Interviewer: The target is a ubiquitin Mut7-C domain-containing protein from Eubacteriales, possibly just one domain of it: MKITIRFYGPLDKYGSQLGLYQQEIKSDFTLAQLVEQLGVPYSSLGLVVVNSVKRDVGYRLEENDEVKFFPIIAGG

The starting binder is a nanobody: QLQLVESGGGLVQAGGSMRLSCAASRNIRIYVMGWHRQAPGKQRELVAKINRYGSIYADSVKGRFTISRDNTKNTVYLQMNSLKVEDTAVYYCAASNAGDDDLYWGQGTQVTVSS

Structure prediction before any mutation:
Amino acid sequence: MKITIRFYGPLDKYGSQLGLYQQEIKSDFTLAQLVEQLGVPYSSLGLVVVNSVKRDVGYRLEENDEVKFFPIIAGG
Amino acid sequence: QLQLVESGGGLVQAGGSMRLSCAASRNIRIYVMGWHRQAPGKQRELVAKINRYGSIYADSVKGRFTISRDNTKNTVYLQMNSLKVEDTAVYYCAASNAGDDDLYWGQGTQVTVSS
Repeated sequence: MKITIRFYGPLDKYGSQLGLYQQEIKSDFTLAQLVEQLGVPYSSLGLVVVNSVKRDVGYRLEENDEVKFFPIIAGG
Repeated sequence: QLQLVESGGGLVQAGGSMRLSCAASRNIRIYVMGWHRQAPGKQRELVAKINRYGSIYADSVKGRFTISRDNTKNTVYLQMNSLKVEDTAVYYCAASNAGDDDLYWGQGTQVTVSS
């Protein structure tokens, strides 16, 4: 299935620095499986937003989901 | 400390093929191995990643490029077929995993596709 990905801040090194980009992934993937496939450390991952809604890593991805990865922000 | 060394880059005509190799200094089994590329004046983009569950590809290379790995040789490959001028870039090997803060990069290998 196809989704759209964007990494914010320093997380863009795990993907493309082109802003939003399309990514084909295995059908029936959860956010947890996508994080593992992309190799993003959980210690660096602040939150994930799918279609403007905050989701936990148990969320099942759907065709054409827009997935945005935000880093942990140190400090206030 | 994981070290990554790319090889196999060079000059190729459009429509041609090229295979890149990335040799790792240690066992790669636990890592997500990948290829990224950066064309002159552009941002770096993901090309492909591989882990134990399979592979993912950038939409622009799907059907033309194949990532593979040989865990016994600690080496990752990128087979590039039907090359286009827009594939011209420095190609970087990368390794990371979700349980570790470390992201490792190679020095890059230049691929130039001429018309």

Where do they meet?

Designer: The nanobody's three CDR loops gather around target residues Glu36 to Ser43, along with Tyr14 and Gln23. Its framework reaches the target's Gly15 to Leu18 loop, Lys2 and Glu24. Numbering is sequential along each chain and follows no antibody scheme. All structures and outcomes here are computed predictions, and real binding may differ.

Interviewer: What does Y57G do in the first round?

Designer: Predicted affinity falls. Tyr57, in CDR2, hydrogen-bonds to target Gln23 through its backbone, and the variant has no reliable pose. Glycine could make the same bond, so that contact doesn't explain the loss; added flexibility might.

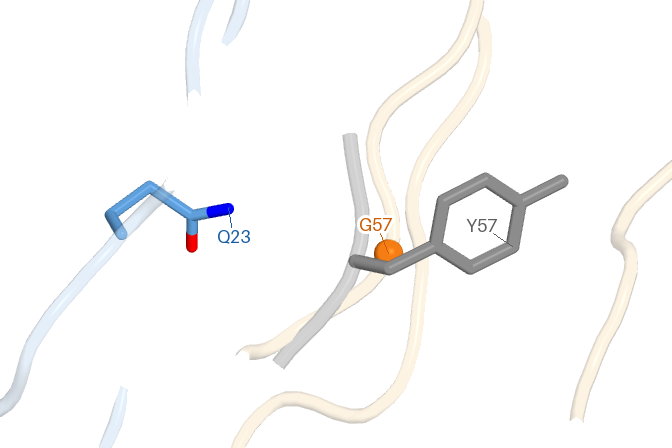
Y57G laid onto the earlier pose, with the old side chain gray, the new residue orange and target Gln23 blue. The close-ups each come from a single predicted structure, whose polar contacts are dashed; the text goes by what most predictions agree on, which may be fewer bonds.

Interviewer: And D101L, in CDR3?

Designer: It is expected to hurt. Asp101 hydrogen-bonds to target Ser43, which a leucine side chain cannot do. That may be why the binder's placement becomes uncertain.

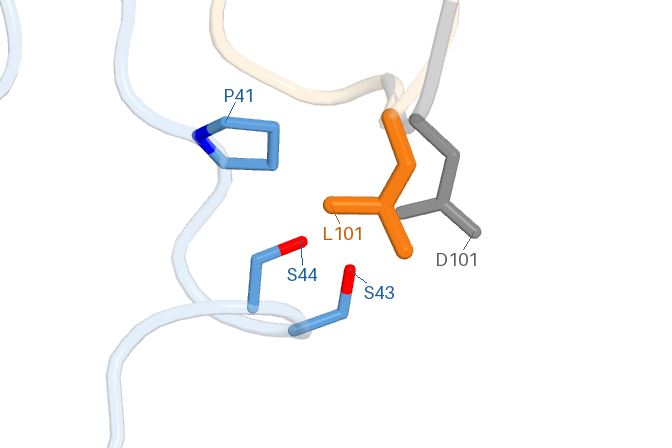
D101L overlaid on the earlier pose, beside target Pro41, Ser43 and Ser44.

Interviewer: What about K49L, in CDR2?

Designer: The calculation disfavors it. Lys49 lies against target Leu38 and hydrogen-bonds to the backbone of both Leu38 and Tyr14. With leucine, no clear pose emerges, suggesting that hydrocarbon alone cannot replace the amino group.

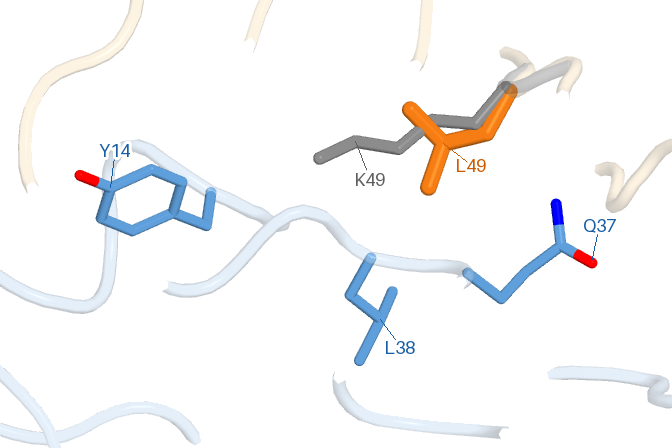
K49L on the earlier pose, with target Tyr14, Gln37 and Leu38.

Interviewer: How does N51G/Y57F/S96D fare?

Designer: It is expected to be a weaker binder. Asn51 in CDR2 touches and hydrogen-bonds to target Gln37, while Ser96 in CDR3 rests on target Tyr14 and bonds to the Gly39 backbone. The edits remove an amide, strip Tyr57's hydroxyl and introduce a negative charge near backbone carbonyls. The resulting pose is unreliable, and no single edit can be blamed.

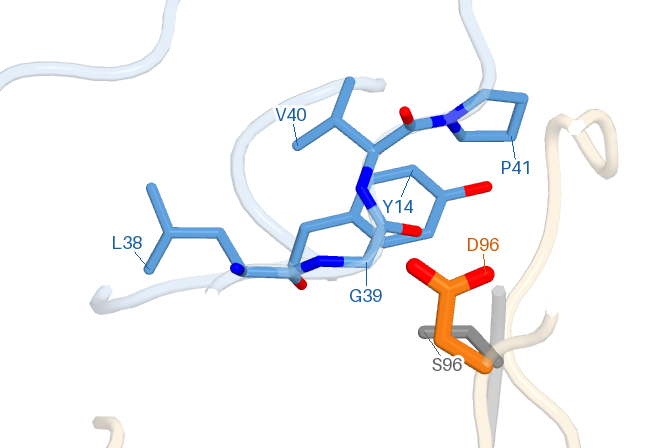
S96D on the earlier pose, near target Tyr14 and Leu38 to Pro41.

Interviewer: What happens with V32N, in CDR1?

Designer: It is predicted to weaken binding. Val32 sits against target Gln37 and Gly39, whereas the variant cannot be placed with confidence. Asparagine may fit this spot less well than compact, branched valine.

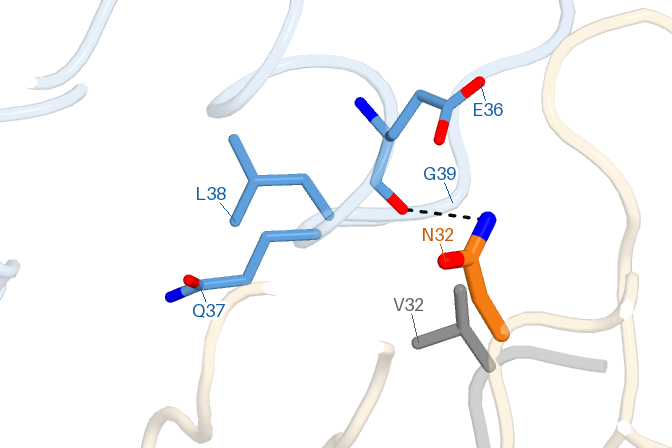
V32N beside target Glu36 to Gly39.

Interviewer: And N51Y/S96L/L103E?

Designer: Predicted affinity falls. Larger side chains replace the two that bond to target Gln37 and Gly39, and CDR3's Leu103, which leans on target Lys13 and Tyr14, becomes charged. Crowding or lost nonpolar contact could be responsible, but there is no dependable pose to judge from.

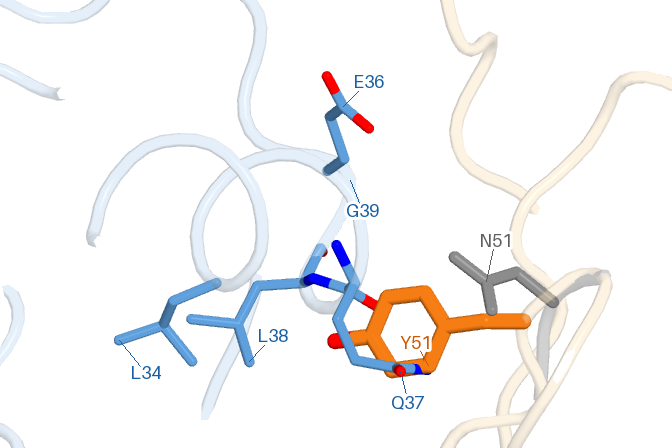
N51Y on the earlier pose, with target Leu34 and Glu36 to Gly39.

Interviewer: What about S96H alone?

Designer: It is disfavored by the calculation, so the start remains the incumbent. Serine fits against target Tyr14 while bonding to the Gly39 backbone; histidine leaves the pose in doubt. The space probably suits a small residue, which also fits the combinations containing aspartate and leucine.

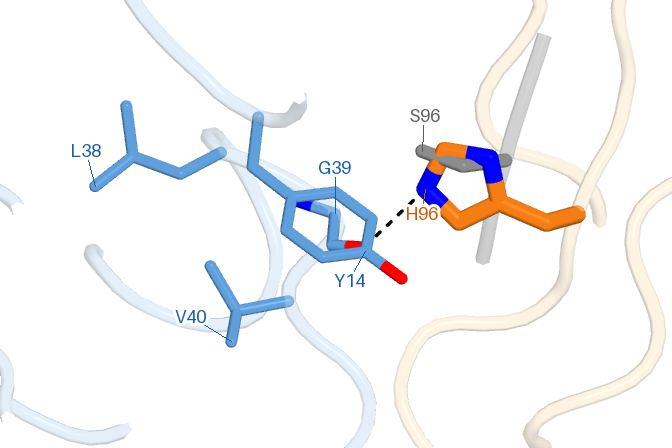
S96H among target Tyr14, Leu38, Gly39 and Val40.

Interviewer: How does V32T do?

Designer: Predicted affinity rises, and this becomes the incumbent. Where valine only touches target Gln37 and Gly39, threonine hydrogen-bonds to the backbone of Glu36 and Gln37 and nestles against Leu38 and Gly39. Elsewhere, binder Asp101 loses its bond to target Ser43. Since asparagine is disfavored here, the likely advantage is a hydroxyl added within valine's shape.

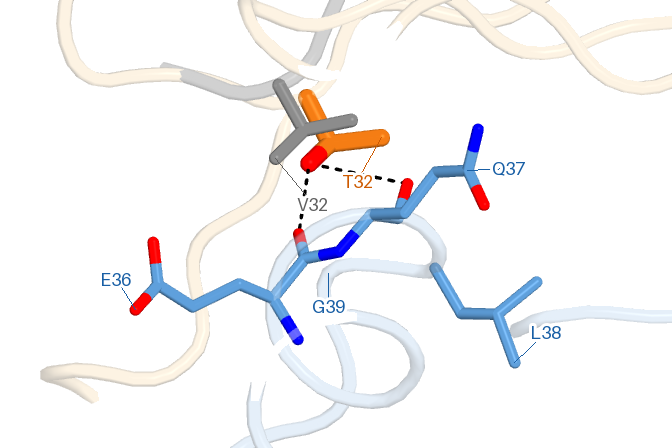
V32T beside target Glu36 to Gly39.

Interviewer: On that background, what does I50L/R52K/D100E do?

Designer: It is favored by the calculation, and all three edits carry forward. In CDR2, Leu50 grazes target Gln37, where isoleucine has no steady contact, and Lys52 only brushes target Glu36, where arginine forms a salt bridge. CDR3 position 100 stays marginal to target Pro41.

Those contacts don't explain the gain, which may be indirect. Binder Ile56 now meets target Ile25, binder Ser96 settles against target Gly39, and binder Asp59 regains its starting salt bridge to target Lys2. No one edit can take the credit.

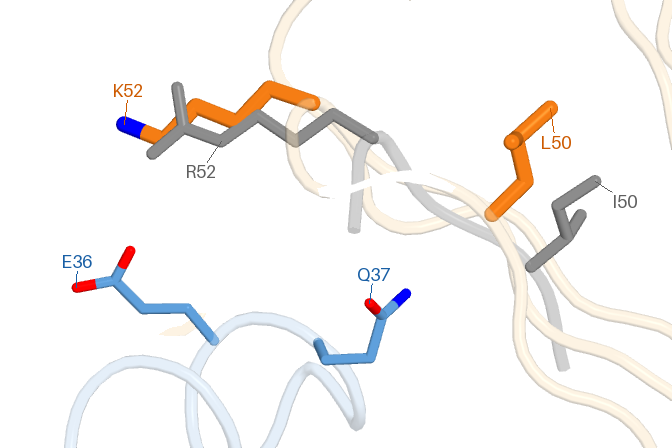
R52K and I50L with target Glu36 and Gln37.

Interviewer: What about G54K, in CDR2?

Designer: It is expected to be a far weaker binder. Gly54's backbone hydrogen-bonds to target Gln37, and the lysine variant finds no convincing pose. This close approach may leave no room for a side chain, or require a backbone shape that glycine adopts most easily.

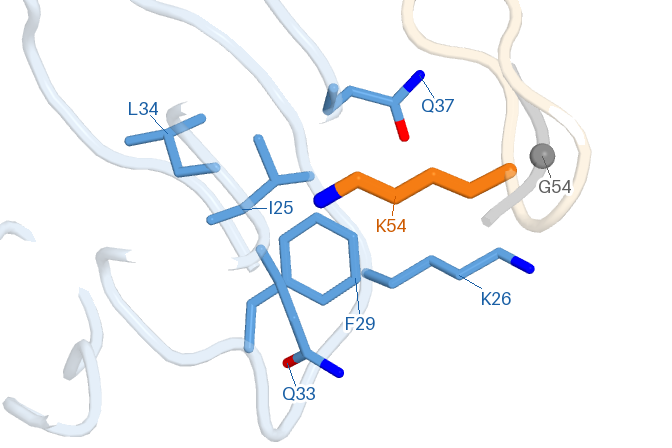
G54K on the earlier pose, near target Ile25, Lys26, Phe29, Gln33 and Gln37.

Interviewer: And G99Y, in CDR3?

Designer: It is predicted to strengthen binding and joins the incumbent. Gly99 has no consistent partner, whereas tyrosine lies against target Glu36 and Tyr42 and hydrogen-bonds to Glu36. The added surface and polar contact apparently outweigh binder Ser96's lost packing against target Gly39.

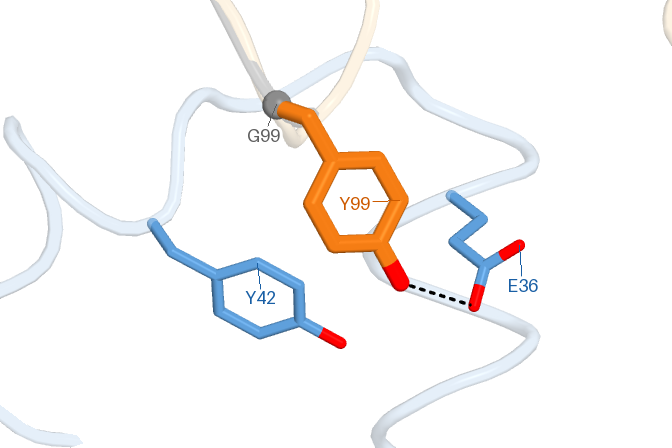
G99Y with target Glu36 and Tyr42.

Interviewer: What does S55I do, in CDR2?

Designer: It is expected to hurt. Either residue only skims target Gln37, but binder Tyr53 loses contact with target Gln33, and binder Ile56 with target Ile25. The bulkier side chain may displace its neighbors.

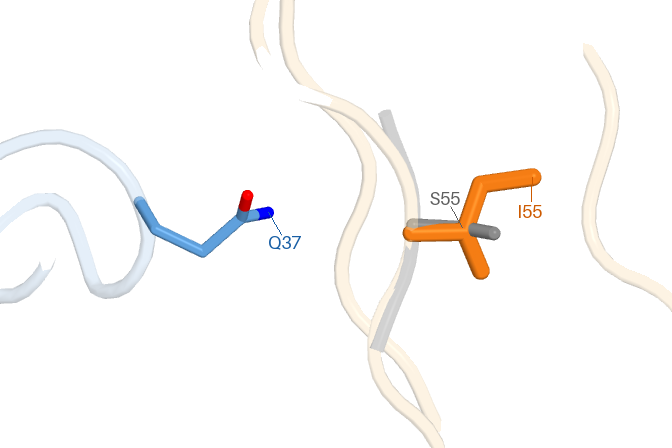
S55I beside target Gln37.

Interviewer: And L50Y?

Designer: Predicted affinity is essentially unchanged, so Leu50 stays. Tyrosine, like leucine, hardly reaches target Gln37, so its ring seems to add nothing to the interface.

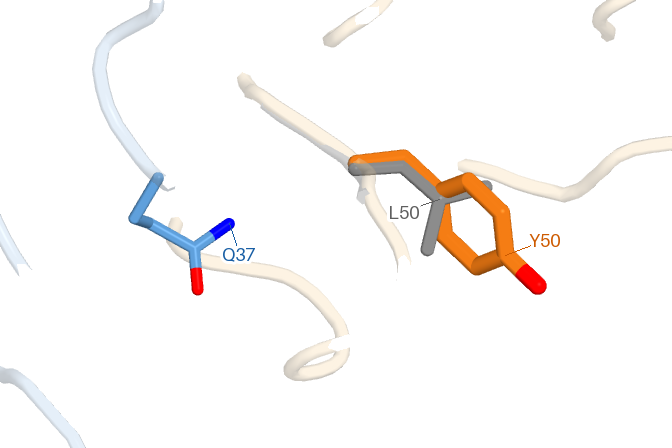
L50Y beside target Gln37.

Interviewer: How does the round with I56L/Y99H/D101R go?

Designer: The calculation disfavors it. Leu56 keeps target Gln23 and Gln37 but loses Ile25. His99 keeps target Tyr42 but loses Glu36. Asp101, bonded to target Ser43 again in the incumbent, becomes an arginine that merely grazes Tyr14, Pro41 and Ser43. Binder His36 and Asn51 also lose hydrogen bonds to target Gly15 and Gln37, respectively, though binder Ser96 recovers its packing against target Gly39. Any of the three edits could contribute.

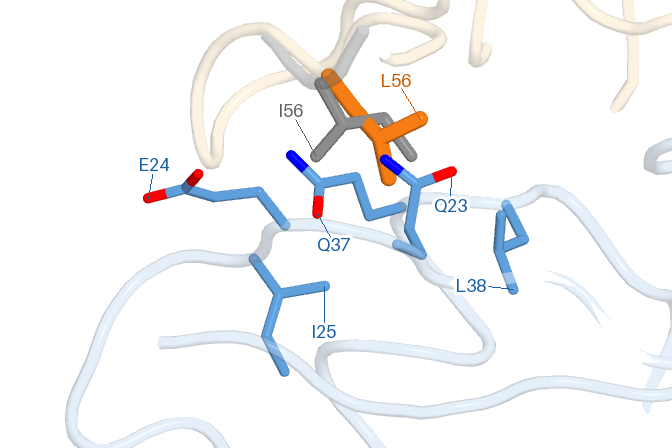
I56L with target Gln23 to Ile25, Gln37 and Leu38.

Interviewer: What about T32I/K49W/L103Y?

Designer: Predicted affinity falls sharply. Gone are the hydroxyl and amino groups that bond to the target backbone at Glu36, Tyr14 and Leu38, and a larger ring replaces the leucine beside target Lys13 and Tyr14. No trustworthy pose remains. Lost bonds and excess bulk are plausible causes, though the edits can't be separated.

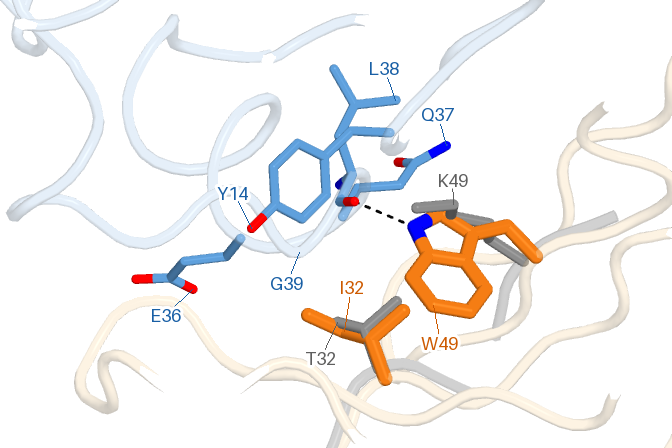
K49W and T32I with target Tyr14 and Glu36 to Gly39.

Interviewer: And I56F?

Designer: It is predicted to weaken binding greatly. Ile56 fits among target Gln23, Ile25 and Gln37. With phenylalanine the placement is unresolved, perhaps because the rigid ring is too large for that space.

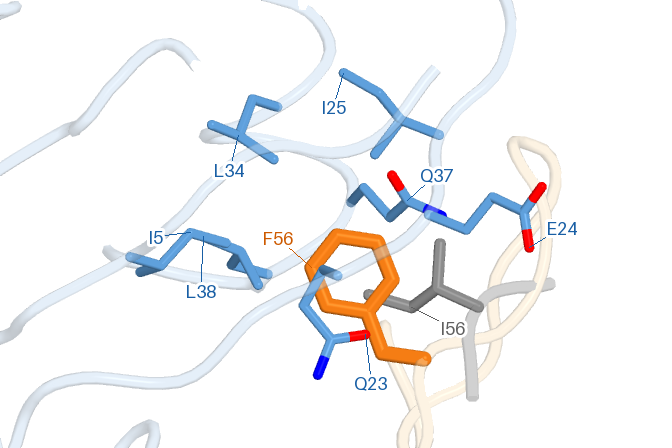
I56F among target Ile5, Gln23, Ile25, Leu34, Gln37 and Leu38.

Interviewer: What happens with I56V/Y57S/A98Y?

Designer: It is strongly disfavored by the calculation. The edits shorten Ile56, remove Tyr57's ring and enlarge CDR3's Ala98, which tucks against target Glu36 and Tyr42 and shares a backbone hydrogen bond with Tyr42. Tyrosine could crowd that pairing, but with three edits and no credible pose, this is conjecture.

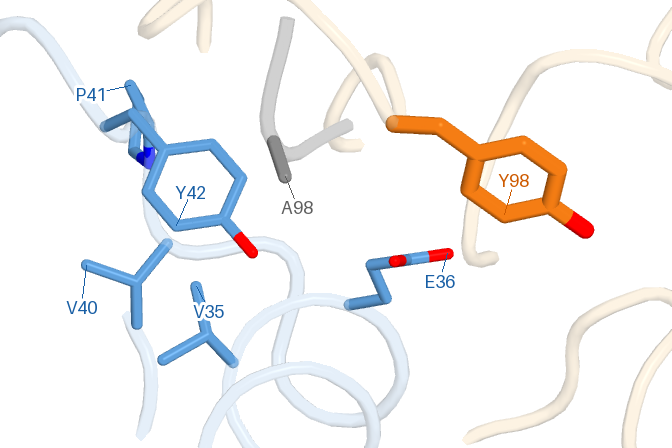
A98Y on the earlier pose, near target Val35, Glu36 and Val40 to Tyr42.

Interviewer: And I56V by itself?

Designer: It is expected to hurt badly. Valine still touches target Gln23 and Gln37 but no longer reaches Ile25. Binder Tyr53 gains contact with target Gln37, yet framework His36 loses its hold on target Gly15, and framework Gln43 its contact with target Gln17. Taken with phenylalanine and leucine, this suggests that both isoleucine's size and its branching help seat the binder.

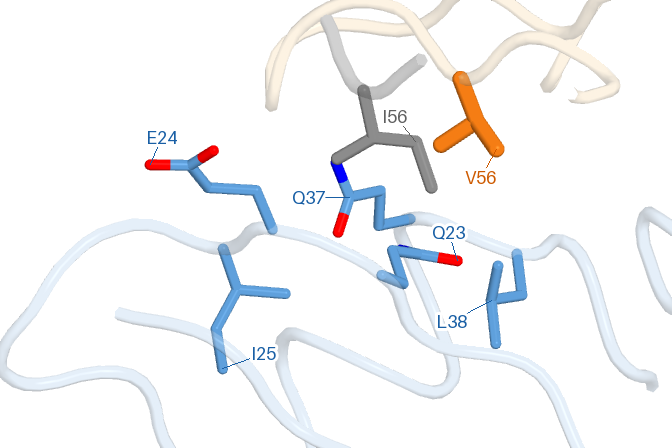
I56V with target Gln23 to Ile25, Gln37 and Leu38.

Interviewer: Which design is best overall?

Designer: The one carrying V32T/I50L/R52K/G99Y/D100E, expected to be a far stronger binder than the start: QLQLVESGGGLVQAGGSMRLSCAASRNIRIYTMGWHRQAPGKQRELVAKLNKYGSIYADSVKGRFTISRDNTKNTVYLQMNSLKVEDTAVYYCAASNAYEDDLYWGQGTQVTVSS

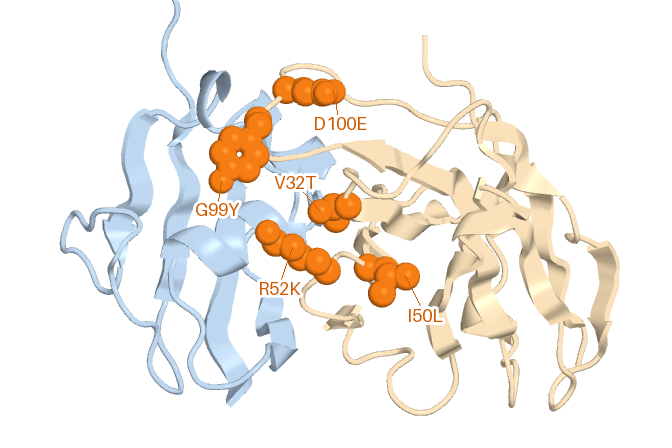
The whole final complex, with the target pale blue, the binder pale orange and side chains that differ from the start as orange spheres.

Interviewer: What does this target want from a binder?

Designer: The predictions favor side chains that donate hydrogen bonds to its backbone: compact threonine at binder position 32, lysine at 49 and small serine at 96. They also favor isoleucine at 56, reaching target Ile25, along with binder Gly54, Tyr57 and Asp101.

In the final, confidently modelled interface, target Glu36 gathers several binder residues. Tyr99 bonds to it while covering target Tyr42, Tyr53 bonds to it too, Asn51 holds its backbone, Ala98 lies alongside, and Lys52 now forms a salt bridge with it. Binder Leu103 covers target Lys13 and Tyr14. The framework holds the target's Gly15 to Leu18 loop, and its Asp59 and Lys62 pair with target Lys2 and Glu24.

The predictions argue against bulk at binder positions 54, 55 and 96, leucine at 49 or 101, asparagine at 32, and either enlarging or shortening Ile56.